# Substitutions in a minibinder against a Rhizobium ferritin-like protein

The target is a ferritin-like protein from Rhizobium.

Target sequence: MTLVTVASCPAYQELLKKAGSVVANHFVAAYSNRMSIDETPAEMVARHVLEGERHLANQTALIERLRRMGLPTEGAEKFLERFYLLQAQHEEHMHRMSEECELGLRDKQGNLLPRHQP

Starting binder sequence: MSFAEAYLAAYEAYKAWVDKIQGADDPEEVLRIFEEHEDEIFEAADEAIEANREFQEDEKRRARGE

Predicted starting complex, target first:
């Protein structure tokens, strides 16, 4: 069933083609950078929190633009709730990782440690 | 597909969709783009929410030594 949702990736690739080669080049470059740089769990969680903040800001700006154009905003407002849910998950993840570090369950890069390591 | 790959794909799809809407000046075109992709974008967001929850639950299990 989750394999059926992979079909959204082809649709995403079509959107990149419609947006032009500049967007496609940025996507490839961003993907390659990520694969060539080892991101620690702590860095990943921090990045998700920052990206989530950008999503909230972008969606809020979209809602305001729809209002200025006299268009319905209800769908965009419902979607903003999705970003609030994601942001809550990212922030909960960050707080749990910090707590686990203090308890000695993770090193300071956020990697889980074996239970018997001092 | 890993959670990291699914999350990245959803994020980039959302960004491309928003950029397309922001590039349109005609209210009818903005509404069409929004309606055309709304269900797909909602589904992608819901999938990312669930995948993140599953990923974090798996981390909790590993922290407990399971």
């Amino acid at each position: 069933m989750t394999l059926v949702t992979v079909a959204s990736c082809p649709a995403y690739q079509e959107l990149l083609k419609k947006a032009g080669s500049v967007v496609a080049n940025h996507f490839v470059a961003a993907y390659s950078n990520r694969m060539s740089i080892d991101e620690t769990p702590a860095e990943m969680v921090a990045r998700h929190v920052l990206e989530g903040e950008r999503h909230l800001a972008n969606q809020t700006a979209l809602i305001e633009r729809l209002r200025r154009m006299g268009l319905p905003t209800e769908g965009a407002e419902k979607f903003l709730e999705r970003f609030y849910l994601l942001q809550a998950q990212h922030e909960e993840h960050m707080h749990r990782m910090s707590e686990e570090c203090e308890l000695g369950l993770r090193d300071k890069q956020g990697n889980l440690l074996p239970r018997h390591q001092p | 597909m890993s959670f990291a790959e699914a999350y990245l794909a959803a994020y980039e799809a959302y960004k491309a969709w928003v950029d397309k809407i922001q590039g349109a000046d005609d209210p009818e075109e903005v509404l069409r783009i929004f309606e055309e992709h709304e269900d797909e974008i909602f589904e992608a967001a819901d999938e990312a929410i669930e995948a993140n929850r599953e990923f974090q639950e798996d981390e909790k299990r590993r922290a407990r030594g399971e």

All structures and effects described here are computed rather than measured by experiment.

## Variant 1: Y7H, I49W and Q56H

In the model, Y7H, I49W and Q56H render the binder far less sticky toward the target. Originally, binder Tyr7 lies against target His48 and His90, Ile49 against target Arg82, Leu85 and Leu86, and Gln56 hydrogen-bonds to target Gln89 and Arg96. The variant cannot be placed reliably, so its contacts are unknown, although tryptophan may be too bulky for the isoleucine's site. The starting design remains the incumbent, the best so far.

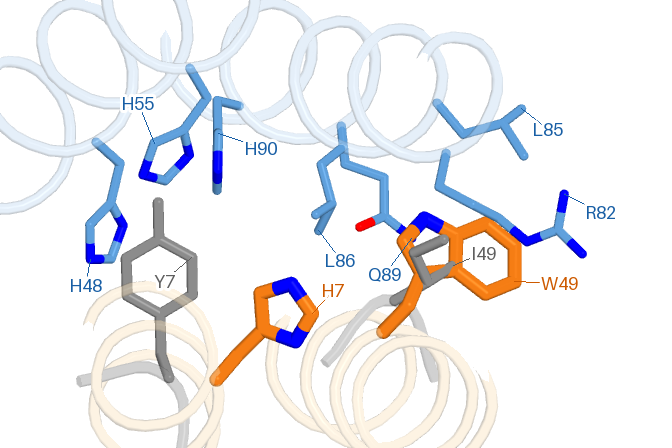
I49W and Y7H laid onto the earlier pose, with old side chains gray, new ones orange, and target residues including His48, Arg82 and Leu86 blue. The close-ups each come from a single predicted structure, whose polar contacts are dashed; the description keeps to bonds found in a majority of the models.

## Variant 2: K15G, A48V and G65L

Grafting K15G, A48V and G65L onto the incumbent improves its predicted grip. Binder Val48 packs against target Leu86, which alanine only grazed, while position 15 has no stable contact and position 65 remains marginal. Added hydrophobic contact is a plausible cause, but no substitution is tested alone. All three are carried forward.

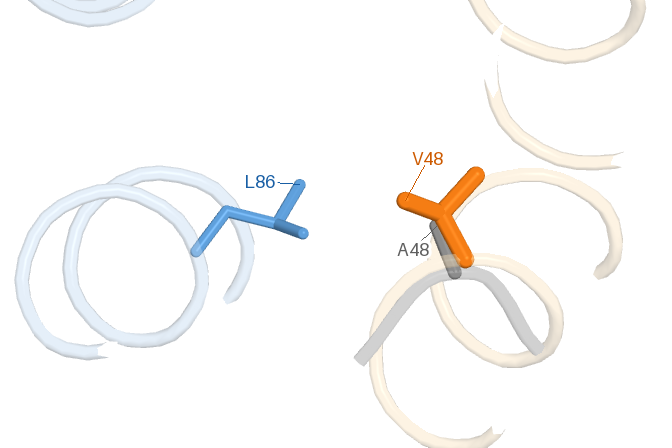
A48V beside target Leu86.

## Variant 3: F3L, L8G and G15E

With F3L, L8G and G15E, the binder is expected to bind about as strongly as before. Binder residue 3 moves from target His48 to Met44, and residue 8 stays unengaged. Binder Glu15 gains a salt bridge to target Arg54 and a hydrogen bond to His55, yet the set brings no net benefit. The incumbent stands.

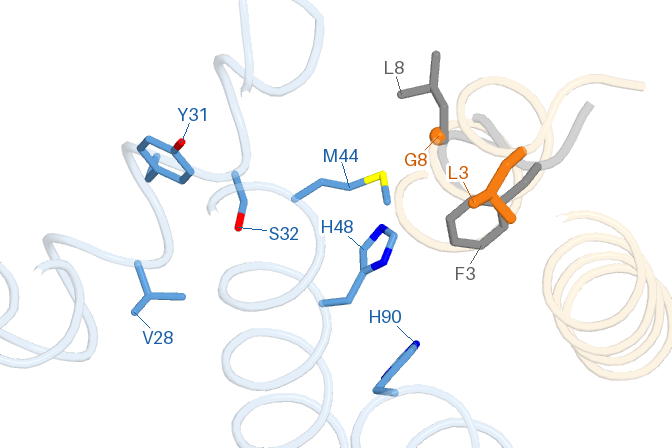
F3L and L8G with target Tyr31, Met44 and His48.

## Variant 4: Y7T, L8M and A63T

Y7T, L8M and A63T leave predicted binding neither tighter nor looser. Binder Thr7 keeps contact with target His48 but loses tyrosine's hydrogen bond to Glu51. In a shifted pose, binder Met8 reaches target Ala30 and Arg34, and binder Thr63 hydrogen-bonds to target Glu100. Gains and losses may cancel, and the variant is set aside.

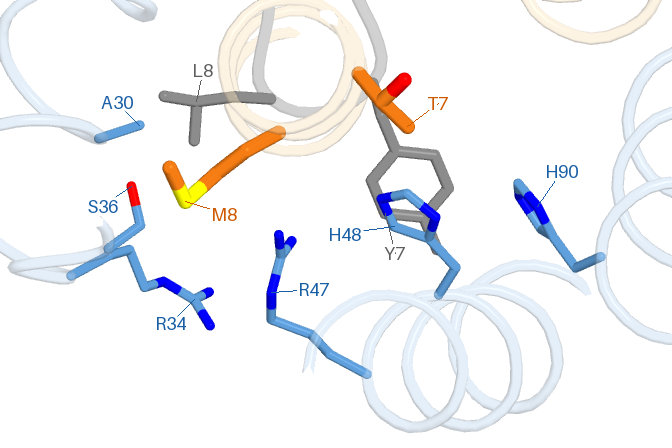
L8M and Y7T near target Ala30, Arg34 and His48, with the old binder laid onto the new pose.

## Variant 5: Y7H, F34V and E59Q

Y7H, F34V and E59Q give a worse predicted binder, and the incumbent stays. The pose moves, binder His7 only brushes target Glu51, and the smaller Val34 loses phenylalanine's packing against target Gly75 and Ala76. Neutral Gln59 cannot keep glutamate's salt bridges to target Arg96 and Arg106. Any of these losses could contribute.

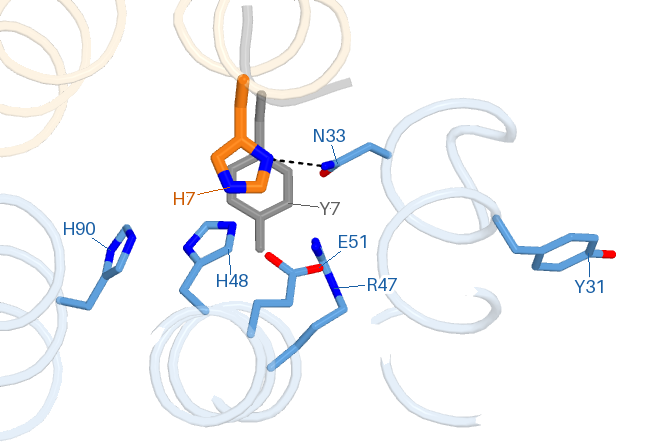
Y7H with target His48, Glu51 and His90.

## Variant 6: Y7F, W17K and I49R

Y7F, W17K and I49R render the modelled binder much less sticky and are discarded. No trustworthy pose emerges, so only chemistry suggests reasons. Binder Phe7 lacks the hydroxyl for bonding to target Glu51, Lys17 replaces a ring resting on target Leu62, and Arg49 would bring positive charge beside target Arg82.

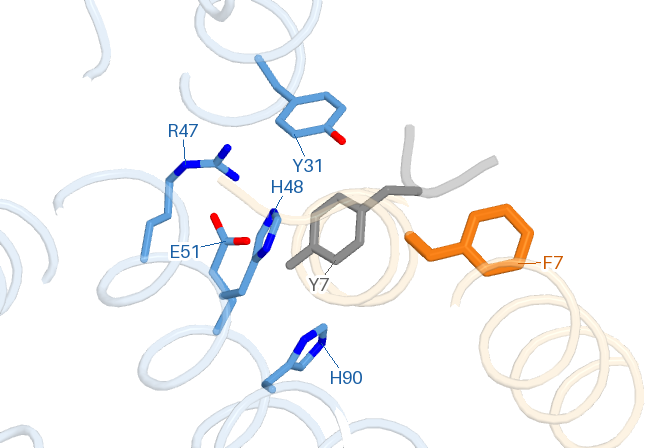
Y7F laid onto the earlier pose, near target His48 and Glu51.

## Variant 7: E12Q, F55I and K60M

Introducing E12Q, F55I and K60M greatly loosens the computed grip, so the incumbent holds. Binder Phe55 lies against target Met44 and His93, whereas Ile55 finds no lasting partner. Binder Met60 still touches target Arg96, but the pose shifts and binder Glu59 loses its salt bridge to that arginine. Position 12 is unengaged throughout, so the loss may arise around positions 55 to 60.

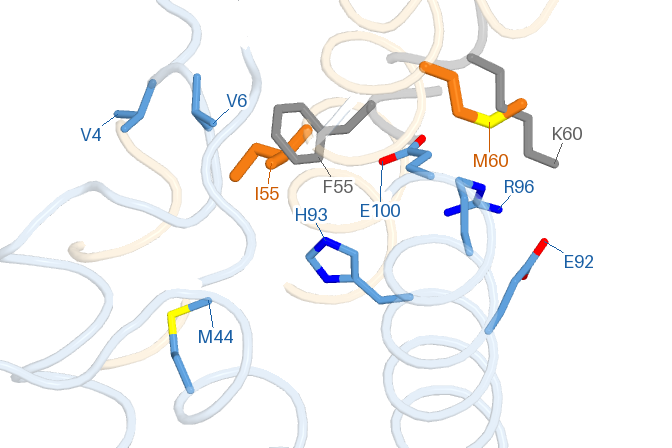
K60M and F55I with target Met44, His93 and Arg96.

## Variant 8: F42Y and E59M

With F42Y and E59M, the binder is predicted to bind far less strongly, and its placement is uncertain. Tyrosine adds a hydroxyl to a ring nestled against target Lys78, Phe79 and Arg82, while methionine removes the charge that pairs with target Arg96 and Arg106. Either could be costly, and neither is kept.

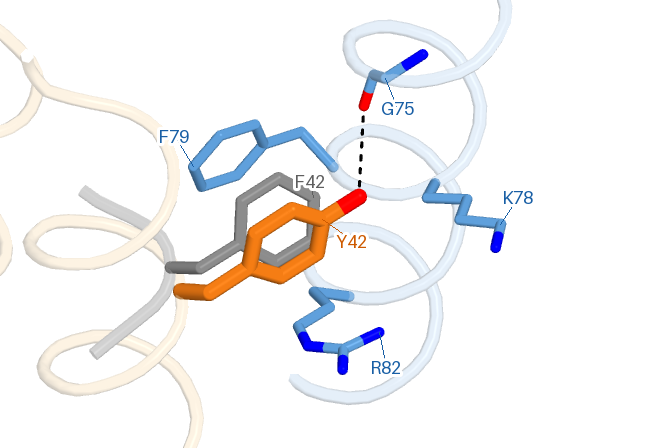
F42Y with target Gly75, Lys78, Phe79 and Arg82.

## Variant 9: Q56R

Q56R makes predicted binding much looser than the incumbent's and is rejected. Like glutamine, binder Arg56 bonds to the backbone of target Gln89, and it adds a salt bridge to target Glu92. However, the pose shifts, separating binder Phe3 from target His48 and binder Tyr7 from target Glu51. The longer side chain may gain locally at the expense of the overall fit.

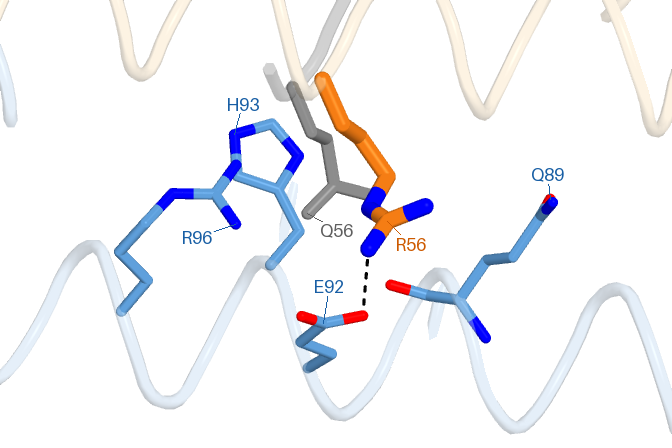
Q56R among target Gln89, Glu92, His93 and Arg96.

## Variant 10: L65D

L65D brings essentially no change in computed binding. Leucine and aspartate alike only skim target Arg115 from the binder's C-terminal loop, which probably explains why such different side chains are interchangeable. The incumbent keeps Leu65.

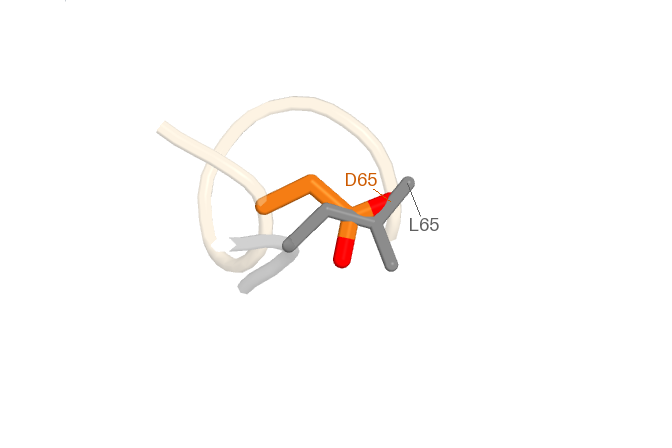
L65D, with no target residue near enough to be drawn.

## Variant 11: F42V and K60E

In the model, F42V and K60E leave the binder far less sticky. Binder Val42 retains target Phe79 but loses Lys78 and Arg82. Binder Glu60 removes a like-charge pairing with target Arg96, yet hardly touches the residue that lysine packed against. Lost packing at either site may outweigh any electrostatic relief, and the incumbent remains.

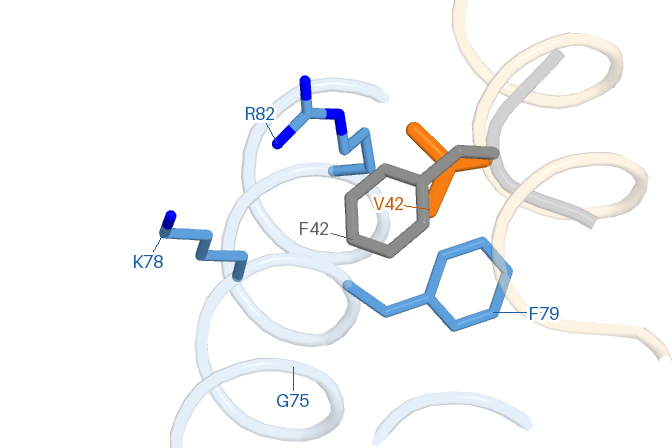
F42V with target Lys78, Phe79 and Arg82.

## Variant 12: Y11N and L65G

Grafting Y11N and L65G onto the incumbent greatly improves its predicted grip, and both are carried forward. Binder Tyr11 rested on target Phe27 and His55, whereas Asn11 only grazes target Glu51 and His55. Binder position 65 stays at the fringe, near target Arg115. These contacts do not explain the gain.

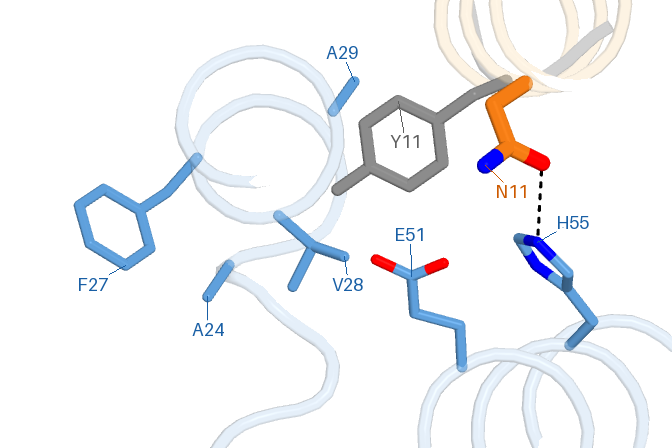
Y11N with target Phe27, Glu51 and His55.

## Variant 13: A4L

With A4L, the binder is expected to bind more strongly, and this variant becomes the incumbent. Alanine had no stable partner, but leucine reaches from the first helix to target Met44, a hydrophobic match that plausibly drives the gain. The pose also adjusts: binder Leu8 meets target Met35, binder Tyr14 trades target His55 for Leu86, and binder Tyr7 hydrogen-bonds to target His48 instead of Glu51.

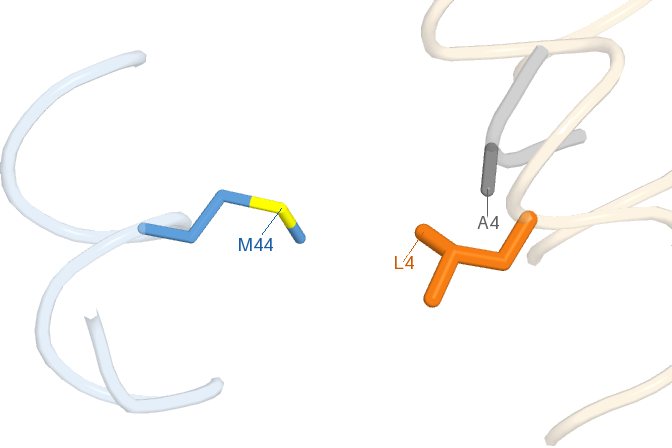
A4L beside target Met44, with the old binder laid onto the new pose.

## Variant 14: I21F

I21F makes modelled binding neither tighter nor looser. Binder Ile21 touches target Phe79, and the larger ring reaches Phe83 as well. Losses elsewhere, including the salt bridge from binder Glu38 to target Lys78, may offset this aromatic contact. Ile21 is retained.

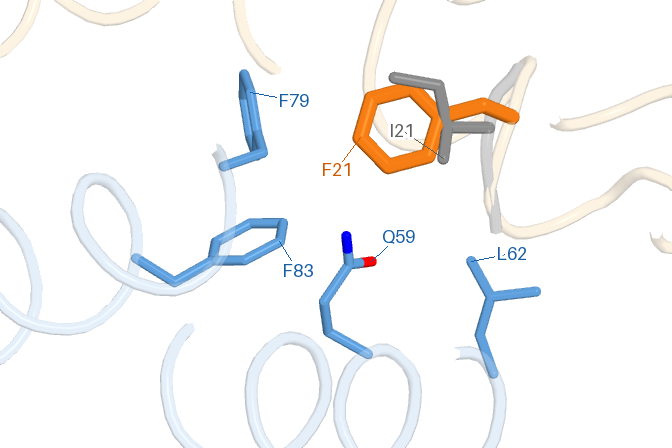
I21F with target Gln59, Leu62, Phe79 and Phe83.

## Variant 15: N52S

N52S produces no appreciable change in predicted binding. Serine preserves the hydrogen bond to target Gln89 while giving up asparagine's packing against it, suggesting that this packing matters little. The incumbent keeps Asn52.

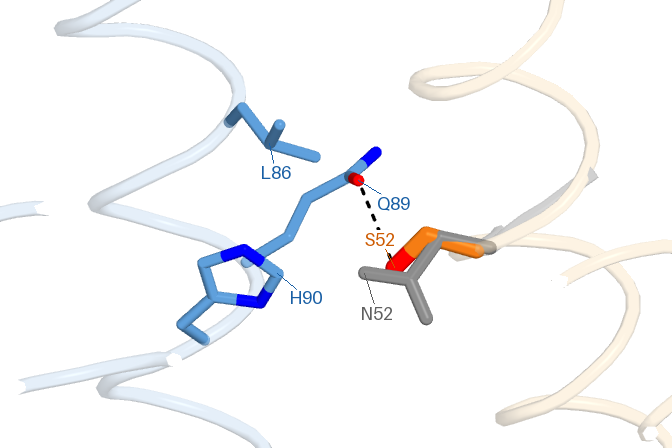
N52S with target Leu86, Gln89 and His90.

## Variant 16: G65R

G65R renders the modelled binder no more or less sticky and is not adopted. Like glycine, arginine makes only glancing contact with target Arg115. As with aspartate in variant 10, a charge here seems too peripheral to matter.

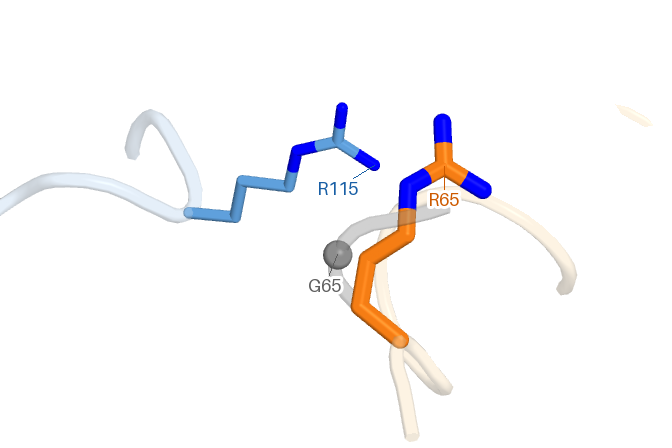
G65R near target Arg115.

## Variant 17: Y7G and F42R

Introducing Y7G and F42R sharply loosens the computed grip, and both are dropped. Glycine forfeits tyrosine's packing and hydrogen bond with target His48. Binder Arg42 loses target Lys78 and Phe79 and sits beside the like charge of target Arg82. The pose shifts, taking binder Leu4 off target Met44, and either substitution could be responsible.

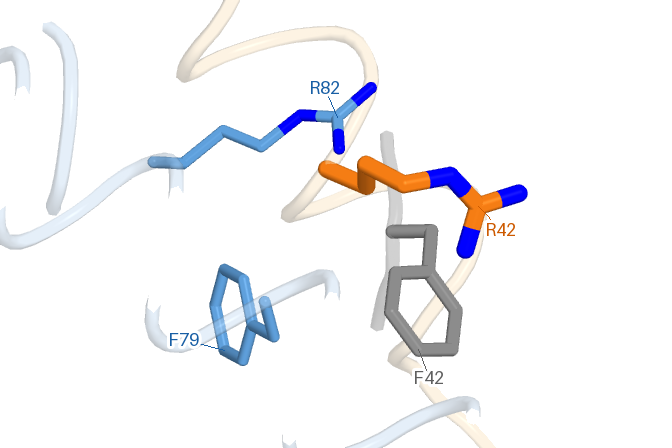
F42R near target Phe79 and Arg82, with the old binder laid onto the new pose.

## Variant 18: N11Y and V48A

With N11Y and V48A, the binder is predicted to bind less strongly, so the incumbent stands. Binder Tyr11 gains packing with target His48 and His90 and a hydrogen bond to Glu51, while either residue at binder position 48 only brushes target Leu86. The contacts do not account for the decline, although it agrees with variants 2 and 12, which included the opposite substitutions.

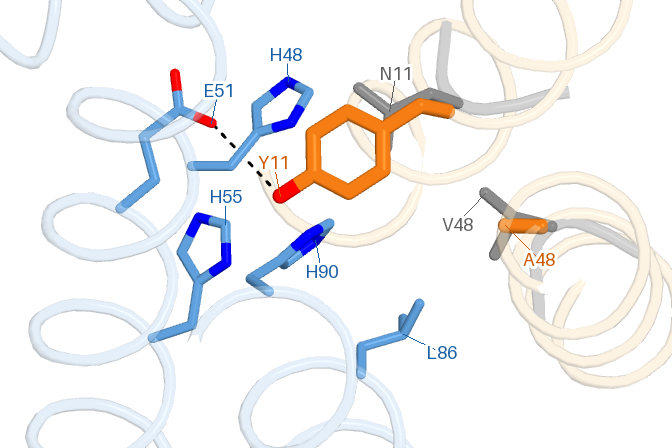
N11Y and V48A with target His48, Glu51, Leu86 and His90.

## Variant 19: V18A, P27I and E28D

V18A, P27I and E28D leave predicted binding about as tight as the incumbent's and are not kept. Binder Ala18 retains valine's partners, target His55, Phe79 and Phe83. Binder Ile27 adds target Leu66 and Leu71 to proline's contacts, while the shorter Asp28 lets go of target Leu71. These changes may balance.

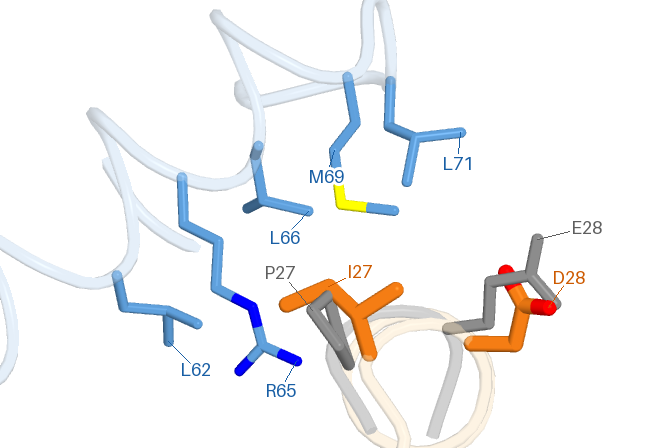
P27I and E28D with target Arg65, Leu66, Met69 and Leu71.

## The final design

Variant 13 is the best overall, with far better predicted binding than the starting design. It carries A4L, Y11N, K15G and A48V, position 65 having returned to glycine.

Final binder sequence: MSFLEAYLAANEAYGAWVDKIQGADDPEEVLRIFEEHEDEIFEAADEVIEANREFQEDEKRRARGE

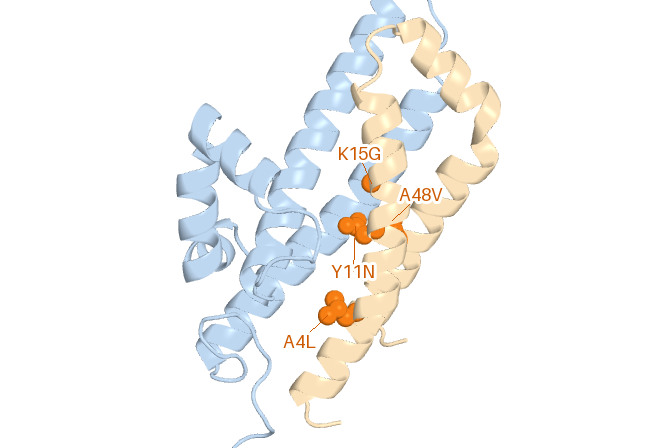
The final complex, with the target pale blue, the binder pale orange and side chains that differ from the start as orange spheres.

## What this target wants from a binder

The predictions favor broad hydrophobic contact from both binder helices. Binder Tyr14, Val18, Ile21, Phe34, Ile41 and Phe42 surround target Phe79, and binder Ile49 covers target Leu85 and Leu86. Binder Leu4 and Phe55 meet target Met44, with leucine at position 4 the only gain isolated by a single substitution. Tyr7, Asn11 and Val48 also appear preferable in the binder, though the evidence comes from combined substitutions.

The modelled interface also pairs binder acids with target bases: Glu38 with Lys78, Asp46 with Arg82, and Glu59 with Arg96 and Arg106. Near target Gln89, the predictions favor neutral hydrogen-bonding side chains, namely glutamine at binder position 56 and asparagine or serine at 52.

The clearest substitution to avoid is Q56R. Variants that replace binder Phe34, Phe42, Ile49, Phe55 or Glu59 also lose predicted affinity, although always alongside other changes. Charge at position 65 and a larger ring at 21 offer little, and an added contact is best judged by how the whole interface responds.